# A minibinder against a cytidyltransferase-like domain-containing protein

Target sequence: MSEEKLTVMVSGGFDPVHVGHIRMIREAAKFGDVIVIANSDDWLYRKKGFNFMDFKSRYEILDSIKGVIIVDSVNDADGTVCDAIRRHKPTYFANGGDRGKNNTPEADLCRELGVELLWGIGGDEKIESSSDLLTRKRDFESPPIRNDGKPSER

Starting binder, 64 residues: MDFEKGKYSEEFMKVFRDWAQVAVDNLGKYKSLDKKQQRIYDAAERLLNDPTYETLMEFIDSID

Computed backbone of the complex, before any changes:
């Protein structure tokens, strides 16, 4: 019988899944077990006009990432992932890479349900470690942790 | 190496240039594109024509 575990929900299109998504998920995993909510193929098609990867492919990749305990679809007909927040009631919800949007429907719902919002997961950019990864042999540590890899605790 | 923090992986660049080709091929079938689609198409074209760190990041940003 393990004690209750903290969970962190991350959401997005993940289309295609790339290293920036992996780094974001690894950062989220420092706060608890990760629940990944992937938008529907239809939502992506409505947004972009095409899909790079179908949901099945995105699911298989995301489900293989260390720290991820659930990968789930969502009813995103209303353009939000509120359906998933209500169903899973995570401890934390990672409020996207756009930190300026704190009045989204998801954020409002999180406040209503007592789900804590996290900001800055995924660091400074969508593929925040892209420049670090592209410089070869660079340490691509999570942005919220100091560059020397030292934990946040003192 | 080049313009930013040194080099980016040629393999990483090739993967995203392949994705950029997918974007151009799919979006090029439409008679008109909305604002989001146009941004993706333009960024993909720039990455295909001039593969630099800047065009790579612009494309990645456009598809997320």
């Amino acid at each position: 019988m393990s004690e209750e575990k903290l969970t962190v929900m991350v959401s997005g299109g993940f289309d295609p899944v790339h290293v920036g998504h992996i780094r974001m998920i690894r950062e989220a995993a420092k706060f608890g077990d990760v629940i990944v909510i992937a938008n529907s193929d239809d939502w992506l098609y409505r947004k972009k006009g095409f899909n790079f990867m179908d949901f099945k492919s995105r699911y298989e990749i995301l489900d293989s990432i260390k720290g991820v305990i659930i990968v789930d679809s969502v009813n995103d007909a209303d353009g939000t992932v509120c359906d998933a927040i209500r169903r899973h009631k995570p401890t934390y919800f990672a409020n996207g890479g756009d930190r300026g949007k704190n009045n989204t429907p998801e954020a409002d719902l999180c406040r209503e349900l007592g789900v804590e919002l996290l900001w800055g997961i995924g660091g400074d950019e969508k593929i925040e470690s892209s420049s670090d990864l592209l410089t070869r042999k660079r340490d691509f540590e999570s942005p919220p942790i100091r560059n020397d890899g030292k934990p946040s605790e003192r | 190496m080049d313009f930013e923090k040194g080099k980016y992986s040629e393999e990483f660049m090739k993967v995203f240039r392949d994705w950029a080709q997918v974007a151009v091929d799919n979006l090029g079938k439409y008679k008109s594109l909305d604002k989001k689609q146009q941004r993706i198409y333009d960024a993909a074209e720039r990455l295909l024509n001039d593969p630099t760190y800047e065009t790579l990041m612009e494309f990645i940003d456009s598809i997320d």

The site centred on two target stretches, Pro16 to Val19 and Tyr45 to Met53. The binder's first helix lay across both, its second met target Lys47, Lys48 and Phe50, and its third reached target Pro16, His18, Phe52 and Ser130.

All structures and binding outcomes here were computed by a model, not measured. Each mutant was compared with the baseline, the best design up to that point.

## The binder's termini

The first substitution, p.Glu4Tyr, changed a loop residue with no stable target contact. Predicted affinity was about the same, and Glu4 stayed. The tyrosine found no partner either, while the pose shifted and binder Tyr30 lost its hydrogen bond to target Tyr45.

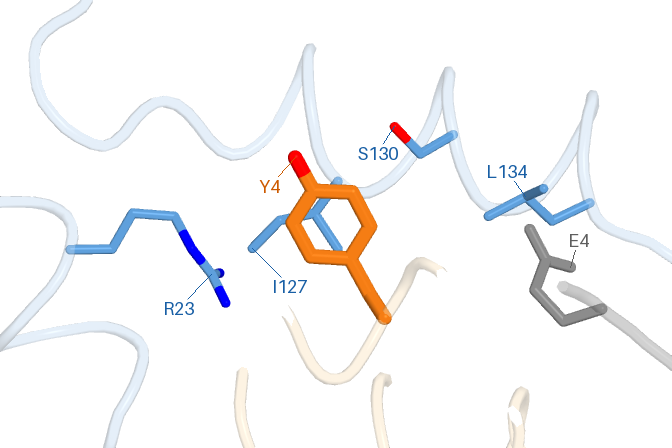
The p.Glu4Tyr site, with the old side chain gray, the new one orange and target residues, including Arg23 and Ser130, blue. The close-ups each come from a single predicted structure, whose polar contacts are dashed; the description keeps to bonds found in a majority of the models.

In p.Asp64His, histidine replaced an aspartate that hydrogen-bonded to target His18 and, through its own backbone, to target Lys47. Predicted affinity was far lower, and the mutant was dropped. It could not be placed reliably on the target; the larger ring may have fitted poorly beside His18.

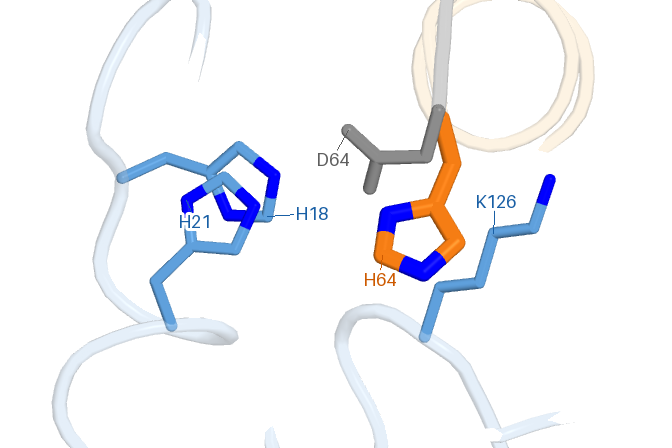
The p.Asp64His mutant laid onto the earlier pose, near target His18 and His21.

## Around the rim

Binder Val15, in the first helix, had no lasting target contact before p.Val15Gln. Predicted affinity rose, making this mutant the baseline. The pose moved, but glutamine also stayed clear of the target, so the contacts did not explain the gain.

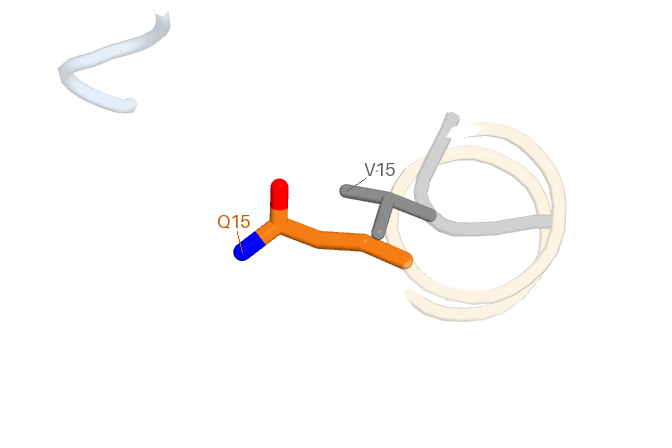
The p.Val15Gln site, with no target residue close enough to draw.

The substitution p.Asp34Thr altered an unengaged loop residue. It left predicted affinity essentially unchanged and was not kept. Threonine remained unengaged, although binder Asp64 gained a hydrogen bond to target His21.

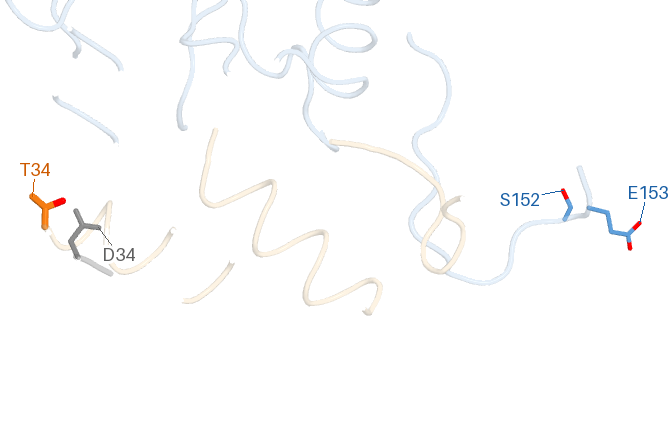
The p.Asp34Thr site with target Ser152 and Glu153.

## The hydrophobic patch and neighbouring His18

Binder Ile63, in the third helix, rested against target Pro16 and Phe52. With p.Ile63Trp, predicted affinity fell sharply, so isoleucine stayed. Tryptophan touched Pro16 and His18 but not Phe52, and binder Lys36 came away from target Lys47. The indole probably could not fit where isoleucine had.

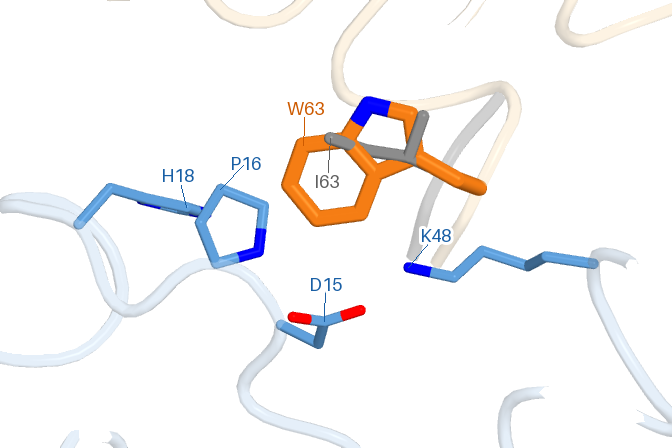
Overlay for p.Ile63Trp, with target Pro16 and His18.

The substitution p.Leu27Phe enlarged a first-helix residue lying against target Phe50. Predicted affinity was much lower, and the baseline stood. The new ring still met Phe50, but binder Tyr30 and Gln37 lost their packing against target Gly49 and Lys48, respectively, suggesting that the bulk displaced its neighbours.

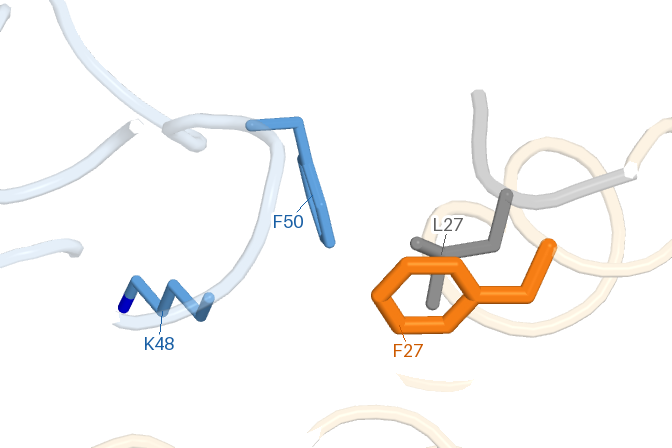
The p.Leu27Phe site with target Lys48 and Phe50.

In p.Ile63Leu, the side chain touching target Pro16 and Phe52 was exchanged for its isomer. This lowered predicted affinity and was not retained. Leucine kept both partners, but the binder shifted, gaining some contacts while losing packing against target Val19 and Lys47. Isoleucine's particular branched shape seemed to matter as well as its size.

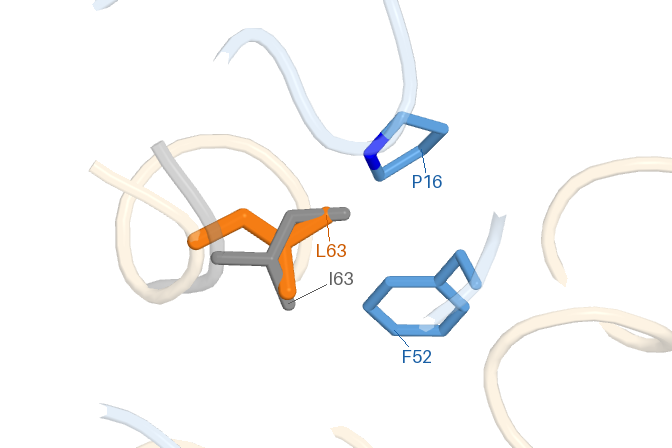
Overlay for p.Ile63Leu, with target Pro16 and Phe52.

Next, p.Asp64Ala removed the side-chain carboxylate from the residue hydrogen-bonded to target His18. Predicted affinity dropped steeply, and aspartate was kept. Alanine only grazed target Lys47, and binder Tyr30 no longer packed against target Gly49. A small polar side chain may have suited this end better.

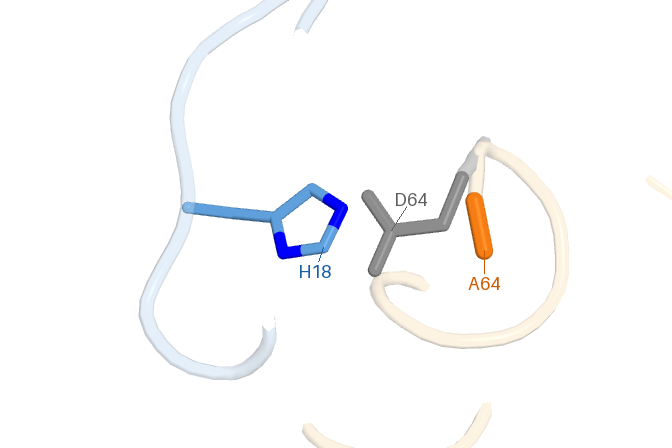
Overlay for p.Asp64Ala, with target His18.

Binder Ala23 faced target Phe50 and Phe52 from the first helix. The p.Ala23Tyr mutant had far lower predicted affinity and was set aside. No dependable pose emerged, plausibly because a space that held a methyl group could not take a phenol ring.

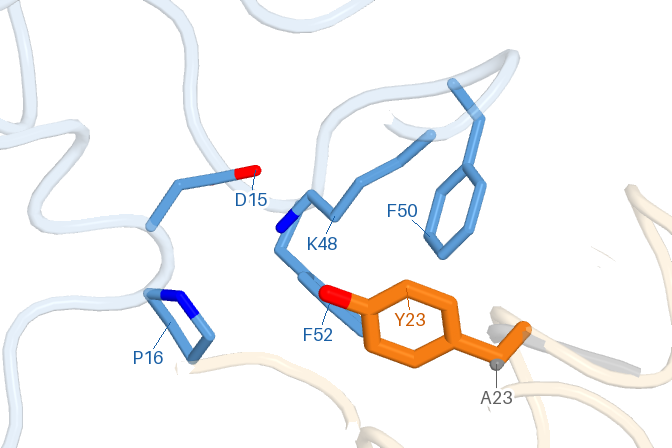
The p.Ala23Tyr mutant laid onto the earlier pose, near target Phe50 and Phe52.

## The Val19 and Arg23 edge and the N-terminus

The substitution p.Phe12Asp put an acid in the first helix where a ring had leaned on target Val19. Predicted affinity was higher, and the change joined Gln15 in the baseline. Asp12 formed a salt bridge with target Arg23, binder Tyr8 took over at Val19, and binder Asp64 gained a hydrogen bond to target His21. Charge pairing with Val19 still covered may have outweighed the lost contact between binder Ile63 and target Pro16.

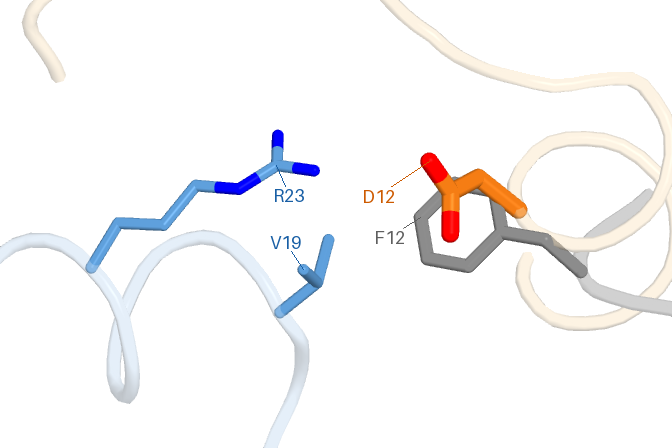
The p.Phe12Asp site with target Val19 and Arg23.

With p.Asp2Asn, a loop residue lacking any persistent target contact lost its charge. Predicted affinity barely moved, so Asp2 remained. Asparagine was equally detached, and a new salt bridge between binder Lys7 and target Asp124 brought no evident benefit.

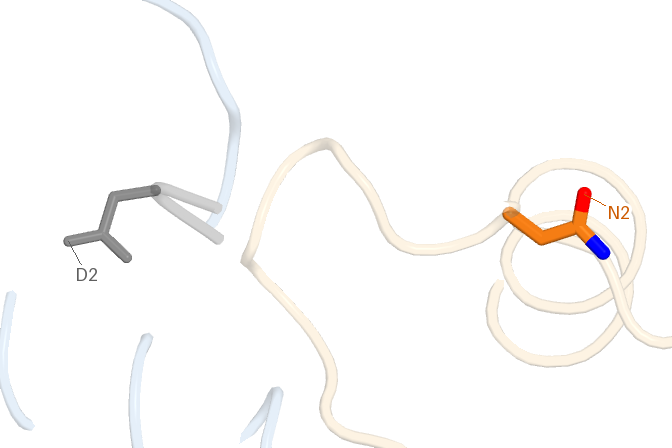
Overlay for p.Asp2Asn, with no target residue within drawing range.

## Opposite target Lys47

Binder Lys36, in the second helix, lay against target Lys47, bringing like charges together. The substitution p.Lys36Ile raised predicted affinity and was carried forward. Isoleucine preserved the packing and probably relieved repulsion, since it could rest on the lysine's hydrocarbon stem without opposing its charge. Binder Ile63 regained target Pro16, and binder Trp19 traded target Met53 for His18.

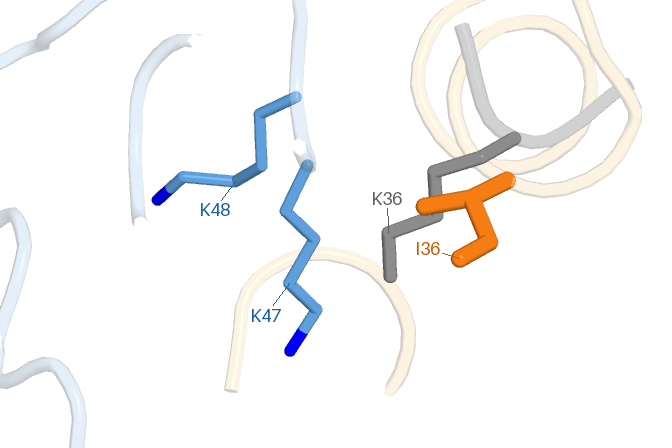
The p.Lys36Ile site with target Lys47 and Lys48.

## The terminal loops and the Phe50 flank

The substitution p.Tyr8Phe took the hydroxyl off the loop residue covering target Val19. Predicted affinity held level, and tyrosine stayed. Phenylalanine made the same contact, suggesting that the ring did the work.

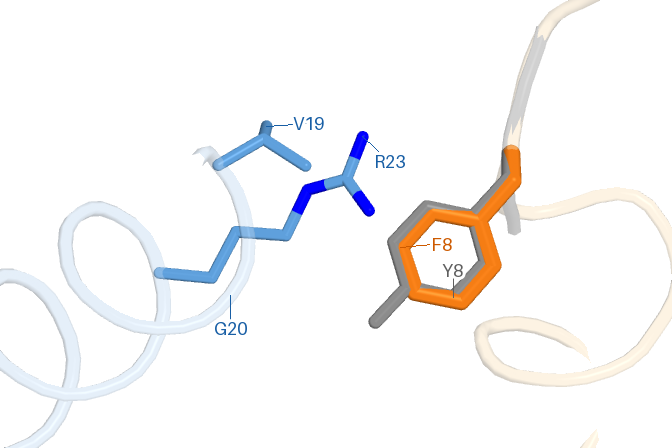
The p.Tyr8Phe site with target Val19, Gly20 and Arg23.

In p.Asp2Glu, a loop acid with no regular partner was lengthened. There was no appreciable change in predicted affinity, and none in the baseline. Glutamate did not settle on the target either.

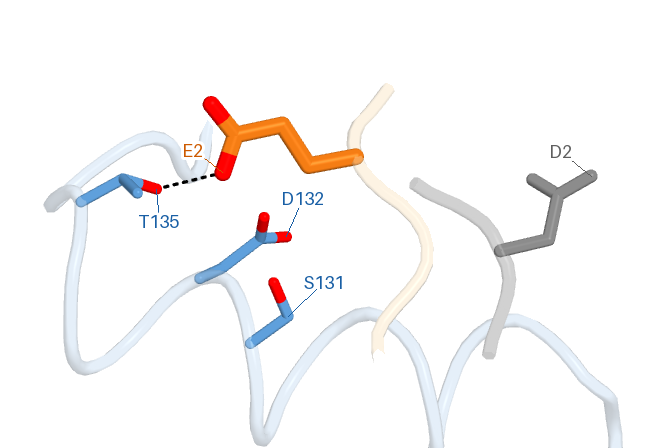
Overlay for p.Asp2Glu, with target Ser131, Asp132 and Thr135.

Binder Asn26, in the first helix, touched target Phe50 before p.Asn26Ile. Predicted affinity was lower, and the mutant was discarded. Isoleucine still reached Phe50, but binder Ala23 lost that contact, and binder Tyr30 lost its hydrogen bond to target Tyr45 and its packing against Gly49. The branched side chain may have unsettled this flank.

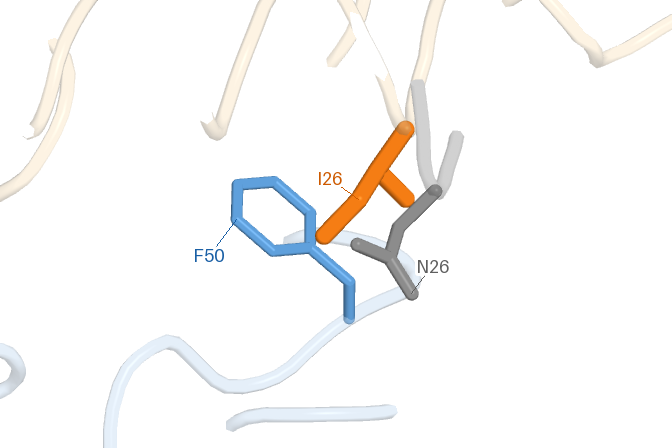
The p.Asn26Ile site with target Phe50.

The substitution p.Phe3Leu trimmed a loop residue that had no sustained hold on the target. Predicted affinity was comparable, and Phe3 was retained. Leucine likewise made no stable contact.

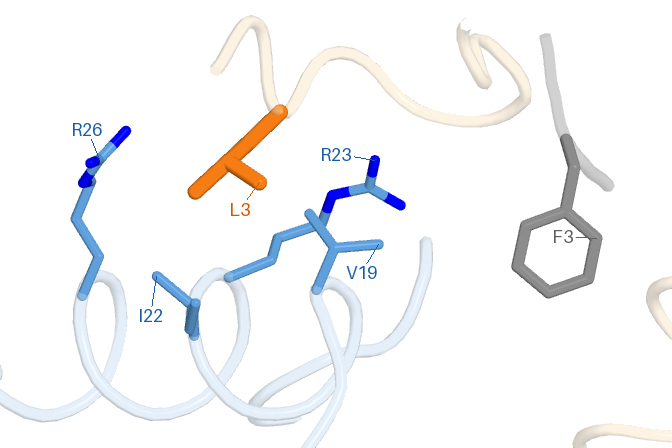
Overlay for p.Phe3Leu, with target Val19, Ile22, Arg23 and Arg26.

By this stage binder Asp64 hydrogen-bonded to target His18 and His21, and p.Asp64Asn turned it into an amide. Predicted affinity was much the same, leaving the baseline in place. Asparagine lost both bonds and merely brushed target Lys47, so the contacts did not explain why it fared better than alanine. Aspartate-like size and polarity may have sufficed, although the baseline had also changed in between.

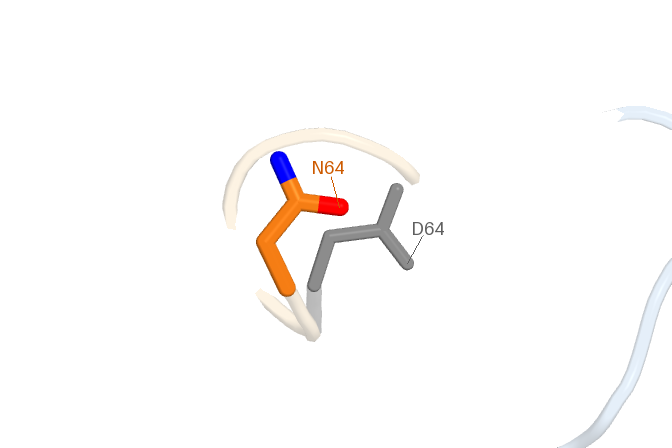
Overlay for p.Asp64Asn, with no target residue near enough to show.

With p.Asn26Tyr, an aromatic ring replaced the amide beside target Phe50. Predicted affinity declined, and asparagine stayed. Tyrosine kept the Phe50 contact, but the pose shifted and binder Asp64 lost its bond to target His21. Both replacements at position 26 suggested that a bulkier, more hydrophobic residue disturbed the fit elsewhere.

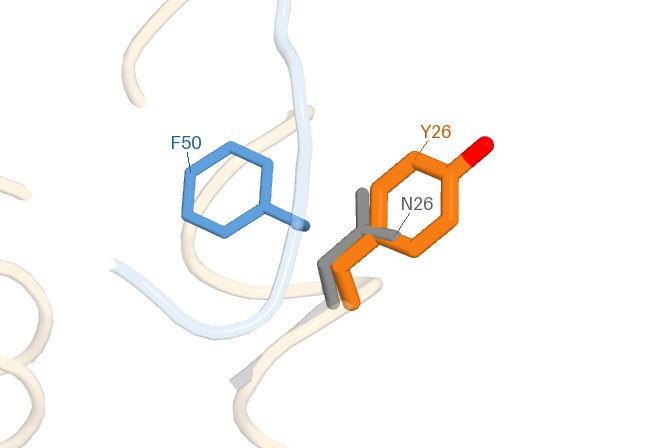
The p.Asn26Tyr site with target Phe50.

## The start of the second helix

Binder Lys35 had no consistent target contact before p.Lys35Pro. Predicted affinity was effectively unaltered, and the substitution was not adopted. Proline also stayed off the target and was probably tolerated because a helix's first turn does not need its backbone amide hydrogen.

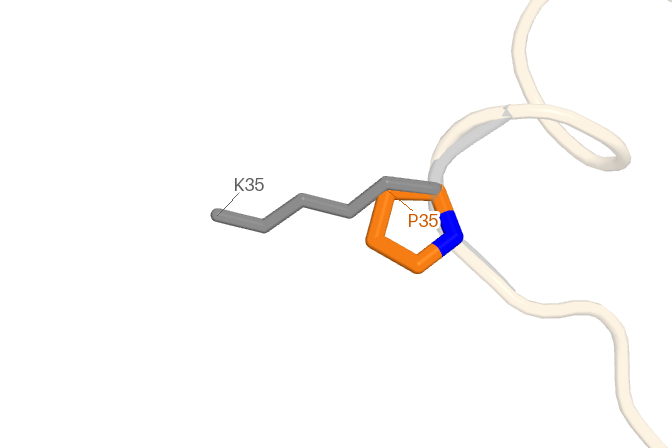
Overlay for p.Lys35Pro, with no target residue close enough to draw.

## The interface as a whole

The best design carried p.Phe12Asp + p.Val15Gln + p.Lys36Ile. Its predicted affinity was far higher than that of the starting binder, and its interface was modelled with confidence.

Final sequence: MDFEKGKYSEEDMKQFRDWAQVAVDNLGKYKSLDKIQQRIYDAAERLLNDPTYETLMEFIDSID

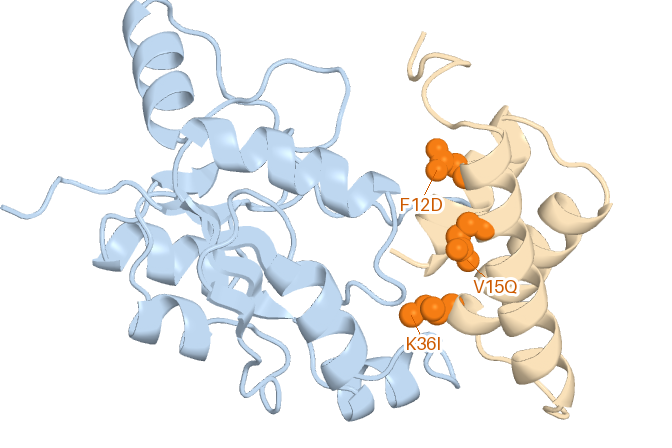
The final complex, with the target pale blue, the binder pale orange and side chains that differ from the start as orange spheres.

The predictions favored a closely fitted hydrophobic face, with binder Trp19, Val22, Ala23, Leu27 and Ile63 covering target Pro16, Phe50 and Phe52. They preferred a tiny side chain at 23, leucine over phenylalanine at 27, isoleucine at 63 and a compact amide at neighbouring 26. Binder Phe16 and an aromatic ring at 8 covered target Val19, while binder Tyr30 hydrogen-bonded to target Tyr45 and the Gly49 backbone.

Around that face, they favored an uncharged side chain at binder position 36 opposite target Lys47, aspartate or asparagine at 64, and, for unclear reasons, glutamine at 15. Aspartate was preferred at 12, near target Arg23, although its salt bridge was not among the final design's contacts. The things to avoid for predicted affinity were extra bulk against the hydrophobic patch, a positive charge facing Lys47, and alanine or histidine at the binder's C-terminus.